# A nanobody against a halobacterial output domain

The starting design is a nanobody (VHH) that sits along a strand and a neighbouring helix of its target, a halobacterial output domain-containing protein from Halobacteria. All structures and binding outcomes here are computed, not measured.

Target sequence, possibly one domain of the protein: MVGGELQVSEGVVRAVARRTHRDETELPPLYDQIDPGALDSLINGMTDGEVSFAYAGCDITVGSDGSVHVGDRRTVGPGSVPASGD

Starting nanobody: QVQLVESGGGLVQPGGSLRLSCAASGSIFSNTAMGWYRQAPGKQRELVAHILPGEVIVYADSVKGRFTISRDNAKNTVYLQMNSLKPEDTAVYYCNEVPVPYFNPDNGPDNPGASWGQGTQVTVSS

Here is the predicted structure of the unmutated complex.
């Protein structure tokens, strides 16, 4: 019998900590952006698609396969027209 | 009870764009997932995109990078900007609102407490 699952919410926090070179304890609570249990349930209930949100100054994308991508919120290059991002 | 009214559908050539709107009225709850499913003839209704509180956004893989969902809270309206449209995007698009605890993207029609609009036709054809 084999168990071995990484909770997506734990994976997000670890990925952001790694990306930003911070301890996990230095990050804002994930709960301020999304309930970790709700995120885990949402991903586990999807066969296709992705979920995205902002967390700790990063753009987070989680695929239905549980993969986590962490990107910077500043995605527009120099001299570009600013997005209407309010 | 919430009422959902979709608009913005139509006929467009491949590569074109459309913007769908869904205005909510009535008993609107703040903790809901709101967005779209679509159904092509002979197929099951499938996820397109939803926006949740805190700007948590869900996209189907088939539309990511081409469709953008947004919300105007002052108007209780959700928008779907559909770019780079393809013939396979042809479907009736249904606005949907469901309480977040009951939101399961794969089970759209079966989500408890879900509200649905009447649908708007999007046709992508040359």
């Amino acid at each position: 019998m084999v168990g071995g699952e990484l909770q997506v919410s734990e994976g997000v926090v670890r990925a952001v900590a790694r990306r930003t070179h911070r301890d996990e304890t230095e990050l804002p609570p994930l709960y301020d952006q999304i309930d970790p249990g709700a995120l885990d349930s949402l991903i586990n209930g999807m066969t296709d698609g992705e979920v995205s949100f902002a967390y700790a100054g990063c753009d987070i994308t989680v695929g239905s396969d549980g993969s986590v991508h962490v990107g910077d919120r500043r995605t527009v290059g120099p001299g570009s027209v600013p997005a209407s991002g309010d | 009870q919430v009422q959902l009214v979709e608009s913005g559908g139509g006929l467009v050539q491949p590569g074109g764009s459309l913007r769908l709107s869904c205005a909510a009225s009535g008993s609107i709850f703040s903790n809901t997932a709101m967005g779209w499913y679509r159904q092509a003839p002979g197929k099951q209704r499938e996820l397109v995109a939803h926006i949740l509180p805190g700007e948590v956004i869900v996209y189907a893989d088939s539309v990511k990078g081409r469709f953008t969902i947004s919300r105007d809270n002052a108007k209780n309206t959700v928008y779907l900007q559909m770019n780079s449209l393809k013939p396979e995007d042809t479907a009736v698009y249904y606005c949907n609102e469901v309480p977040v605890p009951y939101f399961n993207p794969d089970n759209g029609p079966d989500n408890p407490g879900a509200s649905w609009g009447q649908g708007t036709q999007v046709t992508v054809s040359s």

Numbering is sequential along each chain, not by an antibody scheme. In the binder's CDR2, Ile57 and Tyr59 pair backbone to backbone with target Ser52 and Glu50, while Val56 rests on target Ile34 and Phe53. Framework Lys64 forms a salt bridge with target Glu50. In CDR3, Phe103, Pro105 and Asp106 together cover target Leu42, Met46 and Thr47.

## CDR3 at the Gly45–Thr47 stretch of the target

The first step takes binder Glu55 to Thr and Asp106 to Glu. With both present, the hold on the target is predicted to loosen greatly. Glu55 only grazes target Ser52 and Phe53, whereas Asp106 lies against target Met46 and hydrogen bonds to both the backbone and side chain of Thr47. The variant cannot be placed reliably. Asp106 has more to lose, but the mutations are not separated, and neither is kept.

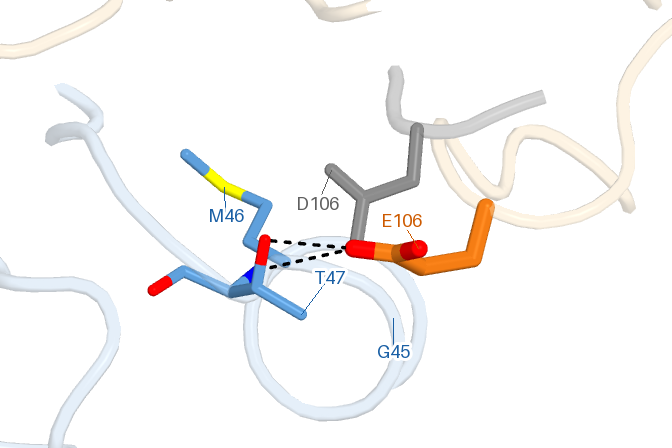
Asp106 to Glu beside target Gly45, Met46 and Thr47, with the old side chain gray, the new one orange and the target blue. Here and below, any dashes link polar atoms that lie close in one sampled model; the text follows the consensus of the predictions, so the two can differ.

The next mutation is binder Asp106 to Val alone, and the predicted effect is a looser hold. Valine touches target Gly45, and binder Val58 gains contact with target Val51, but the hydrogen bonds to Thr47 disappear. Nonpolar contact apparently cannot replace them, so the starting design remains the current lead.

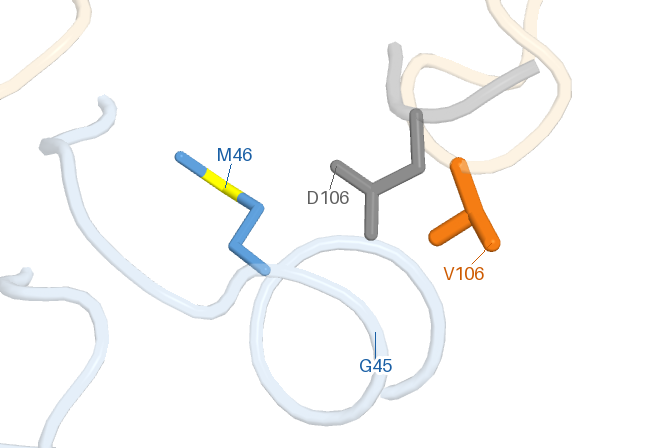
Asp106 to Val near target Gly45 and Met46, with the old binder laid onto the new pose.

Val56 to Gly with Asp106 to Met, applied to this binder, is expected to yield much weaker binding. No dependable pose emerges. Glycine removes the side chain that covers target Ile34 and Phe53, and methionine lacks the carboxylate that engages Thr47, so both loops may lose an anchor. The pair is dropped.

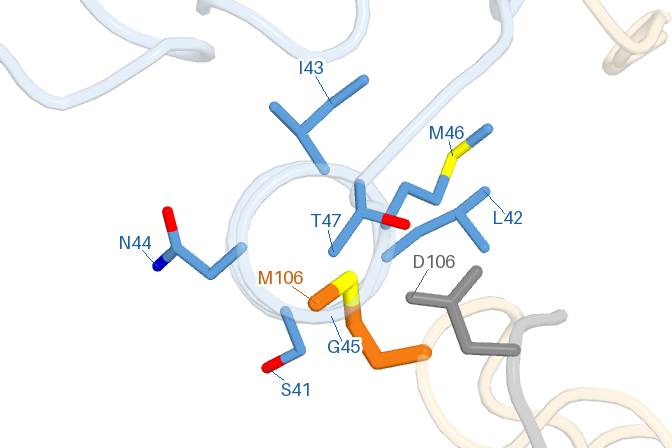
Asp106 to Met beside target Ser41 through Thr47, with the variant laid onto the earlier design's pose.

Provided binder Asn104 goes to Thr, the modelled hold tightens. Asparagine only brushes target Gly45, while threonine settles against it. Binder Asp106 also gains contact and a backbone hydrogen bond with Gly45, and Val58 shifts from target Met46 to Val51. Glycine leaves the target's backbone accessible, and the compact threonine may help the loop fit there. This variant becomes the current lead.

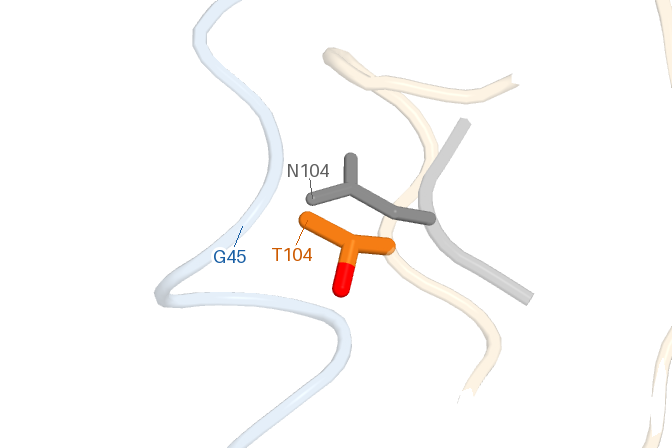
Asn104 to Thr beside target Gly45.

The next step changes binder Asp106 to Glu and Pro109 to Leu, and the computed hold is far looser. Glu106 keeps the charge but loses the hydrogen bonds to target Gly45 and Thr47, leaving only a faint touch on Gly45. Position 109 has no lasting target contact either way. Glutamate is probably too long for the site, although losing proline could also reshape the loop. Neither mutation is kept.

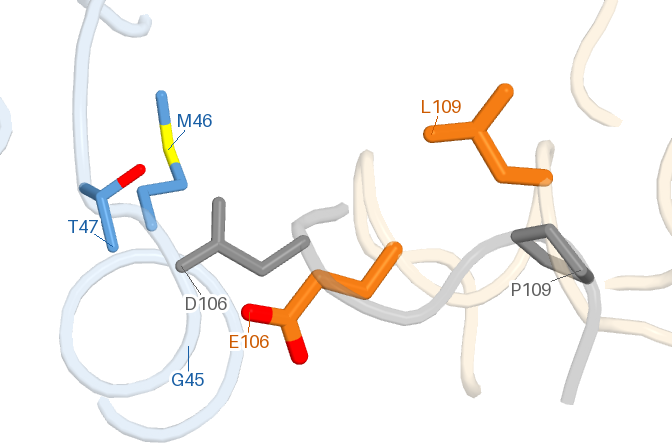
Asp106 to Glu and Pro109 to Leu, with target Gly45, Met46 and Thr47.

## The CDR2 strand and the target helix

Ile57 to Leu, Tyr102 to Gly and Thr104 to Val together yield a binder predicted to be about equivalent to the current lead, which stays. Leu57 keeps the backbone bond to target Ser52, position 102 makes no steady contact, and Val104 meets target Gly45 as threonine does. Binder Asp106 gains packing against target Thr47, while Val58 leaves target Val51. The result suggests that neither the tyrosine ring nor the threonine hydroxyl is essential.

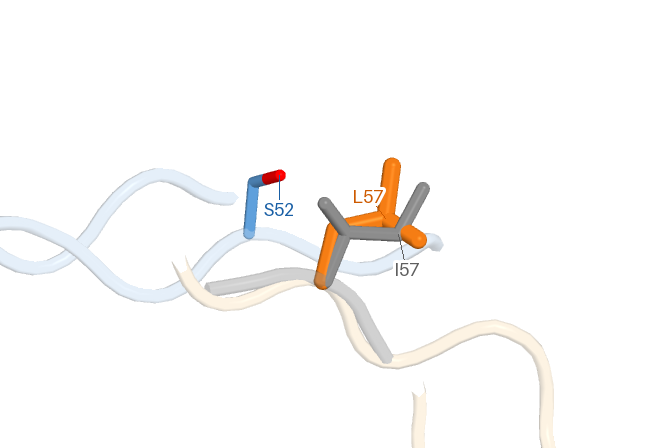
Ile57 to Leu beside target Ser52.

With binder Ile57 to Val, Val58 to Lys and Thr104 to Ala in place, the hold is expected to loosen sharply. In the current lead these positions meet target Ser52, Val51 and Gly45, but the variant has no trustworthy pose. A charged lysine in the nonpolar surroundings of Val58 is a plausible cause, though the two smaller side chains may contribute. All three are discarded.

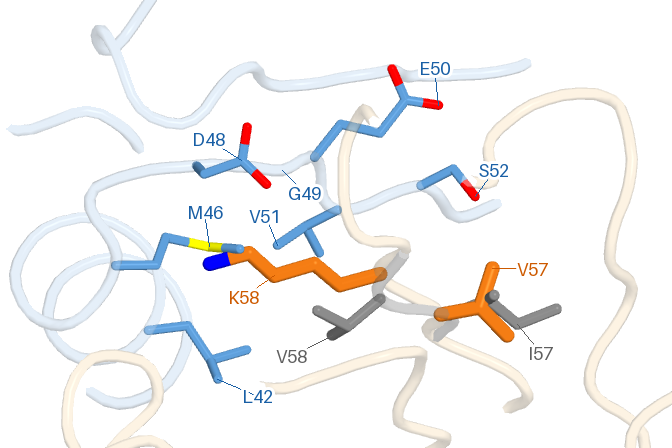
Val58 to Lys and Ile57 to Val near target Leu42, Met46, Val51 and Ser52, with the variant laid onto the earlier design's pose.

The mutation in the next step is binder Phe103 to Trp, and its predicted effect is a looser hold. Both rings lie against target Leu42, so the contacts do not explain the loss. The larger indole may simply fit less well. Phe103 stays.

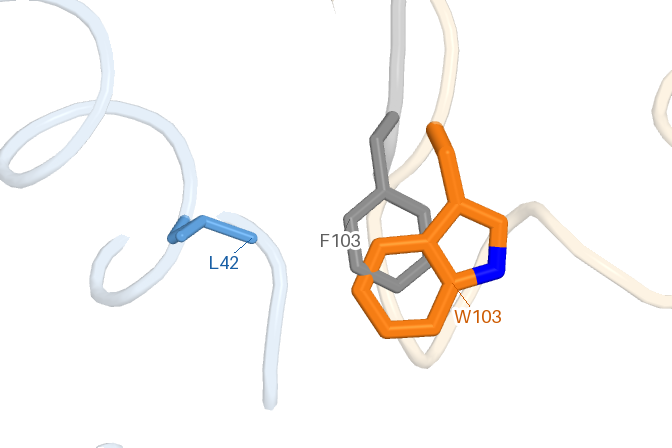
Phe103 to Trp beside target Leu42.

Ile57 to Leu and Gly113 to Tyr, applied to the current lead, yield a binder modelled as tighter. Leu57 preserves the backbone bond to target Ser52, and position 113 has no steady target contact before or after. The only added contact is binder Asp106 against target Thr47, which also appears in the earlier, neutral step containing Leu57. An indirect effect of Tyr113 on CDR3 is possible, but the contacts leave the cause open. Both mutations are carried forward.

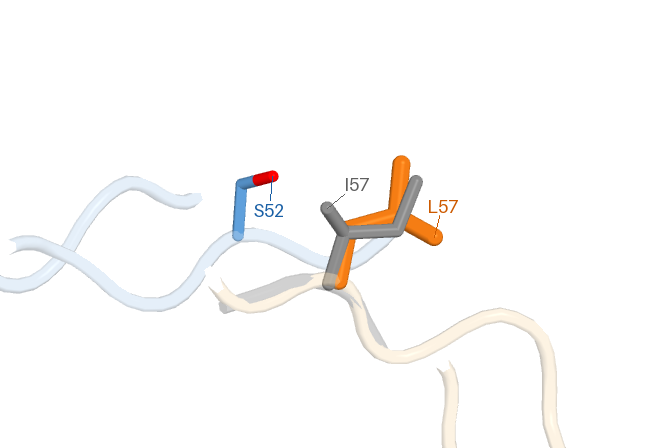
Ile57 to Leu, shown with target Ser52.

## Around target Gln33 and Glu50

Provided the binder takes Gly54 to Leu, Tyr59 to Ile and Thr104 to Arg, its predicted hold tightens. Leu54 keeps a backbone hydrogen bond to target Gln33 and adds packing against it. Ile59 maintains the pairing with target Glu50. Thr104, by now only skimming target Gly45, gives way to an arginine long enough to reach Ser41, while binder Val58 loses target Val51. The new contacts at 54 and 104 may account for the gain, but neither is isolated. All three mutations join the current lead.

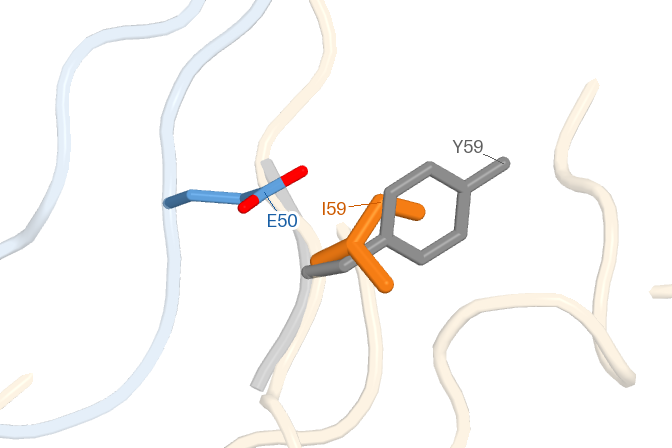
Tyr59 to Ile beside target Glu50.

Changing binder Leu54 to His leaves the computed hold about the same. Histidine still lies against target Gln33, although the backbone hydrogen bond is lost. This polar neighbour seems to accept either side chain. The current lead keeps Leu54.

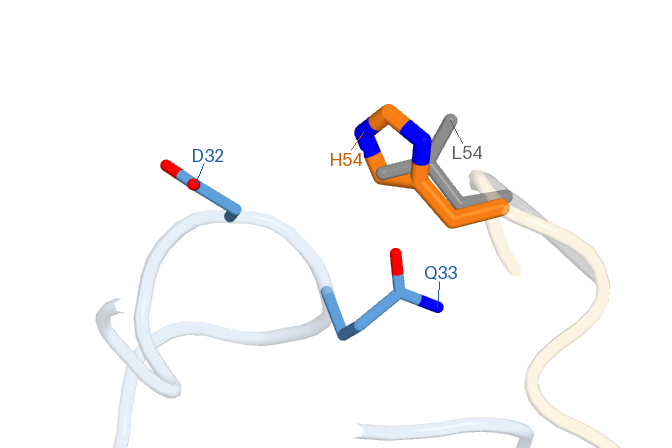
Leu54 to His beside target Asp32 and Gln33.

Ile59 to Pro, applied to this binder, yields far weaker predicted binding. Ile59 pairs with the backbone of target Glu50, and the variant finds no reliable placement. Proline has no amide hydrogen and fits poorly into a regular strand, so it probably disrupts that pairing. It is not kept.

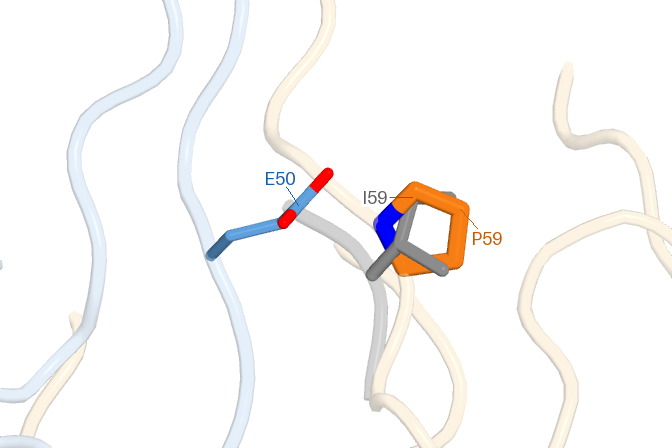
Ile59 to Pro beside target Glu50, with the variant laid onto the earlier design's pose.

When binder Ile59 returns to Tyr, the hold is expected to stay much as it is. The backbone bond to target Glu50 persists. Binder Val58 trades target Leu42 for Val51, and Asp106 adds a hydrogen bond to the backbone of target Met46. Position 59 thus appears to matter mainly through its backbone, which points to Leu54, Arg104 or both as the source of the earlier gain. Ile59 stays.

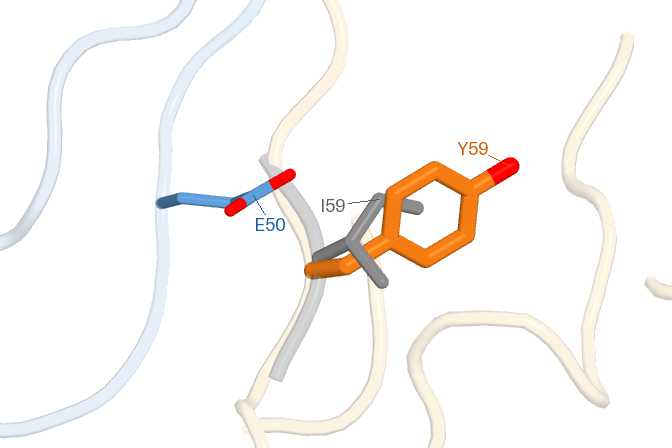
Ile59 to Tyr beside target Glu50.

## Contacts across CDR2 and CDR3

The next step combines binder Leu57 to Ala, Phe103 to Glu and Asp106 to Glu, and the modelled hold is much looser. Ala57 retains the bond to target Ser52, but both position 103 and binder Val58 lose target Leu42. Glu106 again forfeits the hydrogen bonds to target Gly45 and Thr47. A carboxylate is a poor partner for leucine, so nonpolar and polar losses probably add up. The current lead is unchanged.

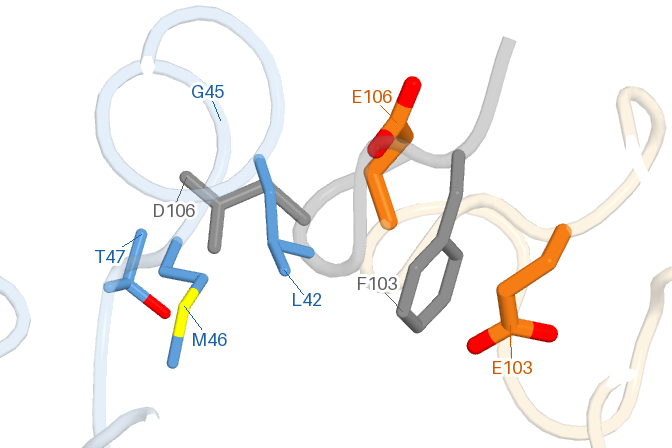
Asp106 to Glu and Phe103 to Glu, with target Leu42, Gly45, Met46 and Thr47.

Leu54 to Gln, Pro105 to Gly and Asp106 to Tyr yield a binder predicted to be looser. Gln54 touches target Gln33 without the backbone bond. Where Pro105 covers target Leu42 and Met46, glycine scarcely reaches Leu42, which binder Val58 also leaves. Tyr106 rests on target Gly45 with none of aspartate's hydrogen bonds. Lost packing, lost bonds and a more flexible loop may all contribute, and the set is dropped.

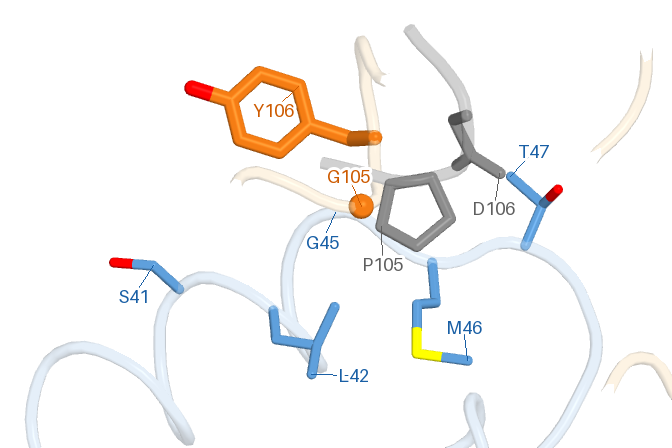
Asp106 to Tyr and Pro105 to Gly, with target Ser41, Leu42, Gly45, Met46 and Thr47.

With binder Leu54 to Ile, Leu57 to Asp and Ile59 to Ser present, the predicted hold loosens greatly. These positions bond through their backbones to target Gln33, Ser52 and Glu50 in the current lead, but the variant's pose is too uncertain to compare. Aspartate and serine favor strands less than the residues they replace, and aspartate adds negative charge near an acidic surface. Either effect could undermine the pairing. None of the three is kept.

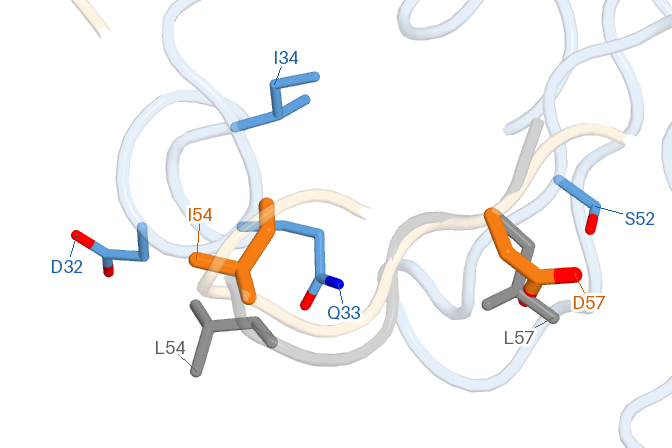
Leu54 to Ile and Leu57 to Asp near target Asp32, Gln33, Ile34 and Ser52, with the variant laid onto the earlier design's pose.

## The whole interface

The best design carries Gly54 to Leu, Ile57 to Leu, Tyr59 to Ile, Asn104 to Arg and Gly113 to Tyr. It is predicted to bind far better than the start, with a confidently modelled interface.

Final nanobody: QVQLVESGGGLVQPGGSLRLSCAASGSIFSNTAMGWYRQAPGKQRELVAHILPLEVLVIADSVKGRFTISRDNAKNTVYLQMNSLKPEDTAVYYCNEVPVPYFRPDNGPDNPYASWGQGTQVTVSS

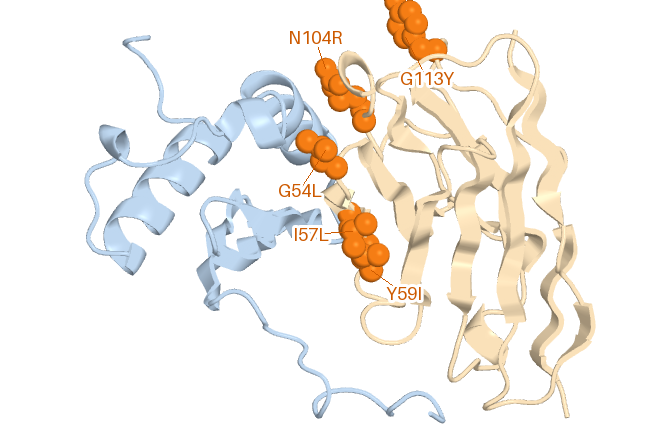
The final complex, with the target pale blue, the binder pale orange and the side chains that differ from the start as orange spheres.

The predictions favor a CDR2 strand that pairs with target Ser52 and Glu50, using Ile or Leu at binder position 57 and Ile or Tyr at 59. Binder Val56 and Val58 supply small nonpolar side chains for the target's hydrophobic surface, and Leu or His at 54 suits target Gln33. The salt bridge from binder Lys64 persists but is untested.

In CDR3, they favor Phe103 and Pro105 over target Leu42, and the short, hydrogen-bonding Asp106 at target Gly45 and Thr47. Every variant replacing that aspartate has weaker predicted binding. Binder position 104 is more permissive, with Thr against target Gly45 or Arg against Ser41. The predictions argue against Pro at 59 and Trp at 103 and, less certainly because those mutations come in groups, against charge at 57, 58 or 103 and glycine at 56 or 105.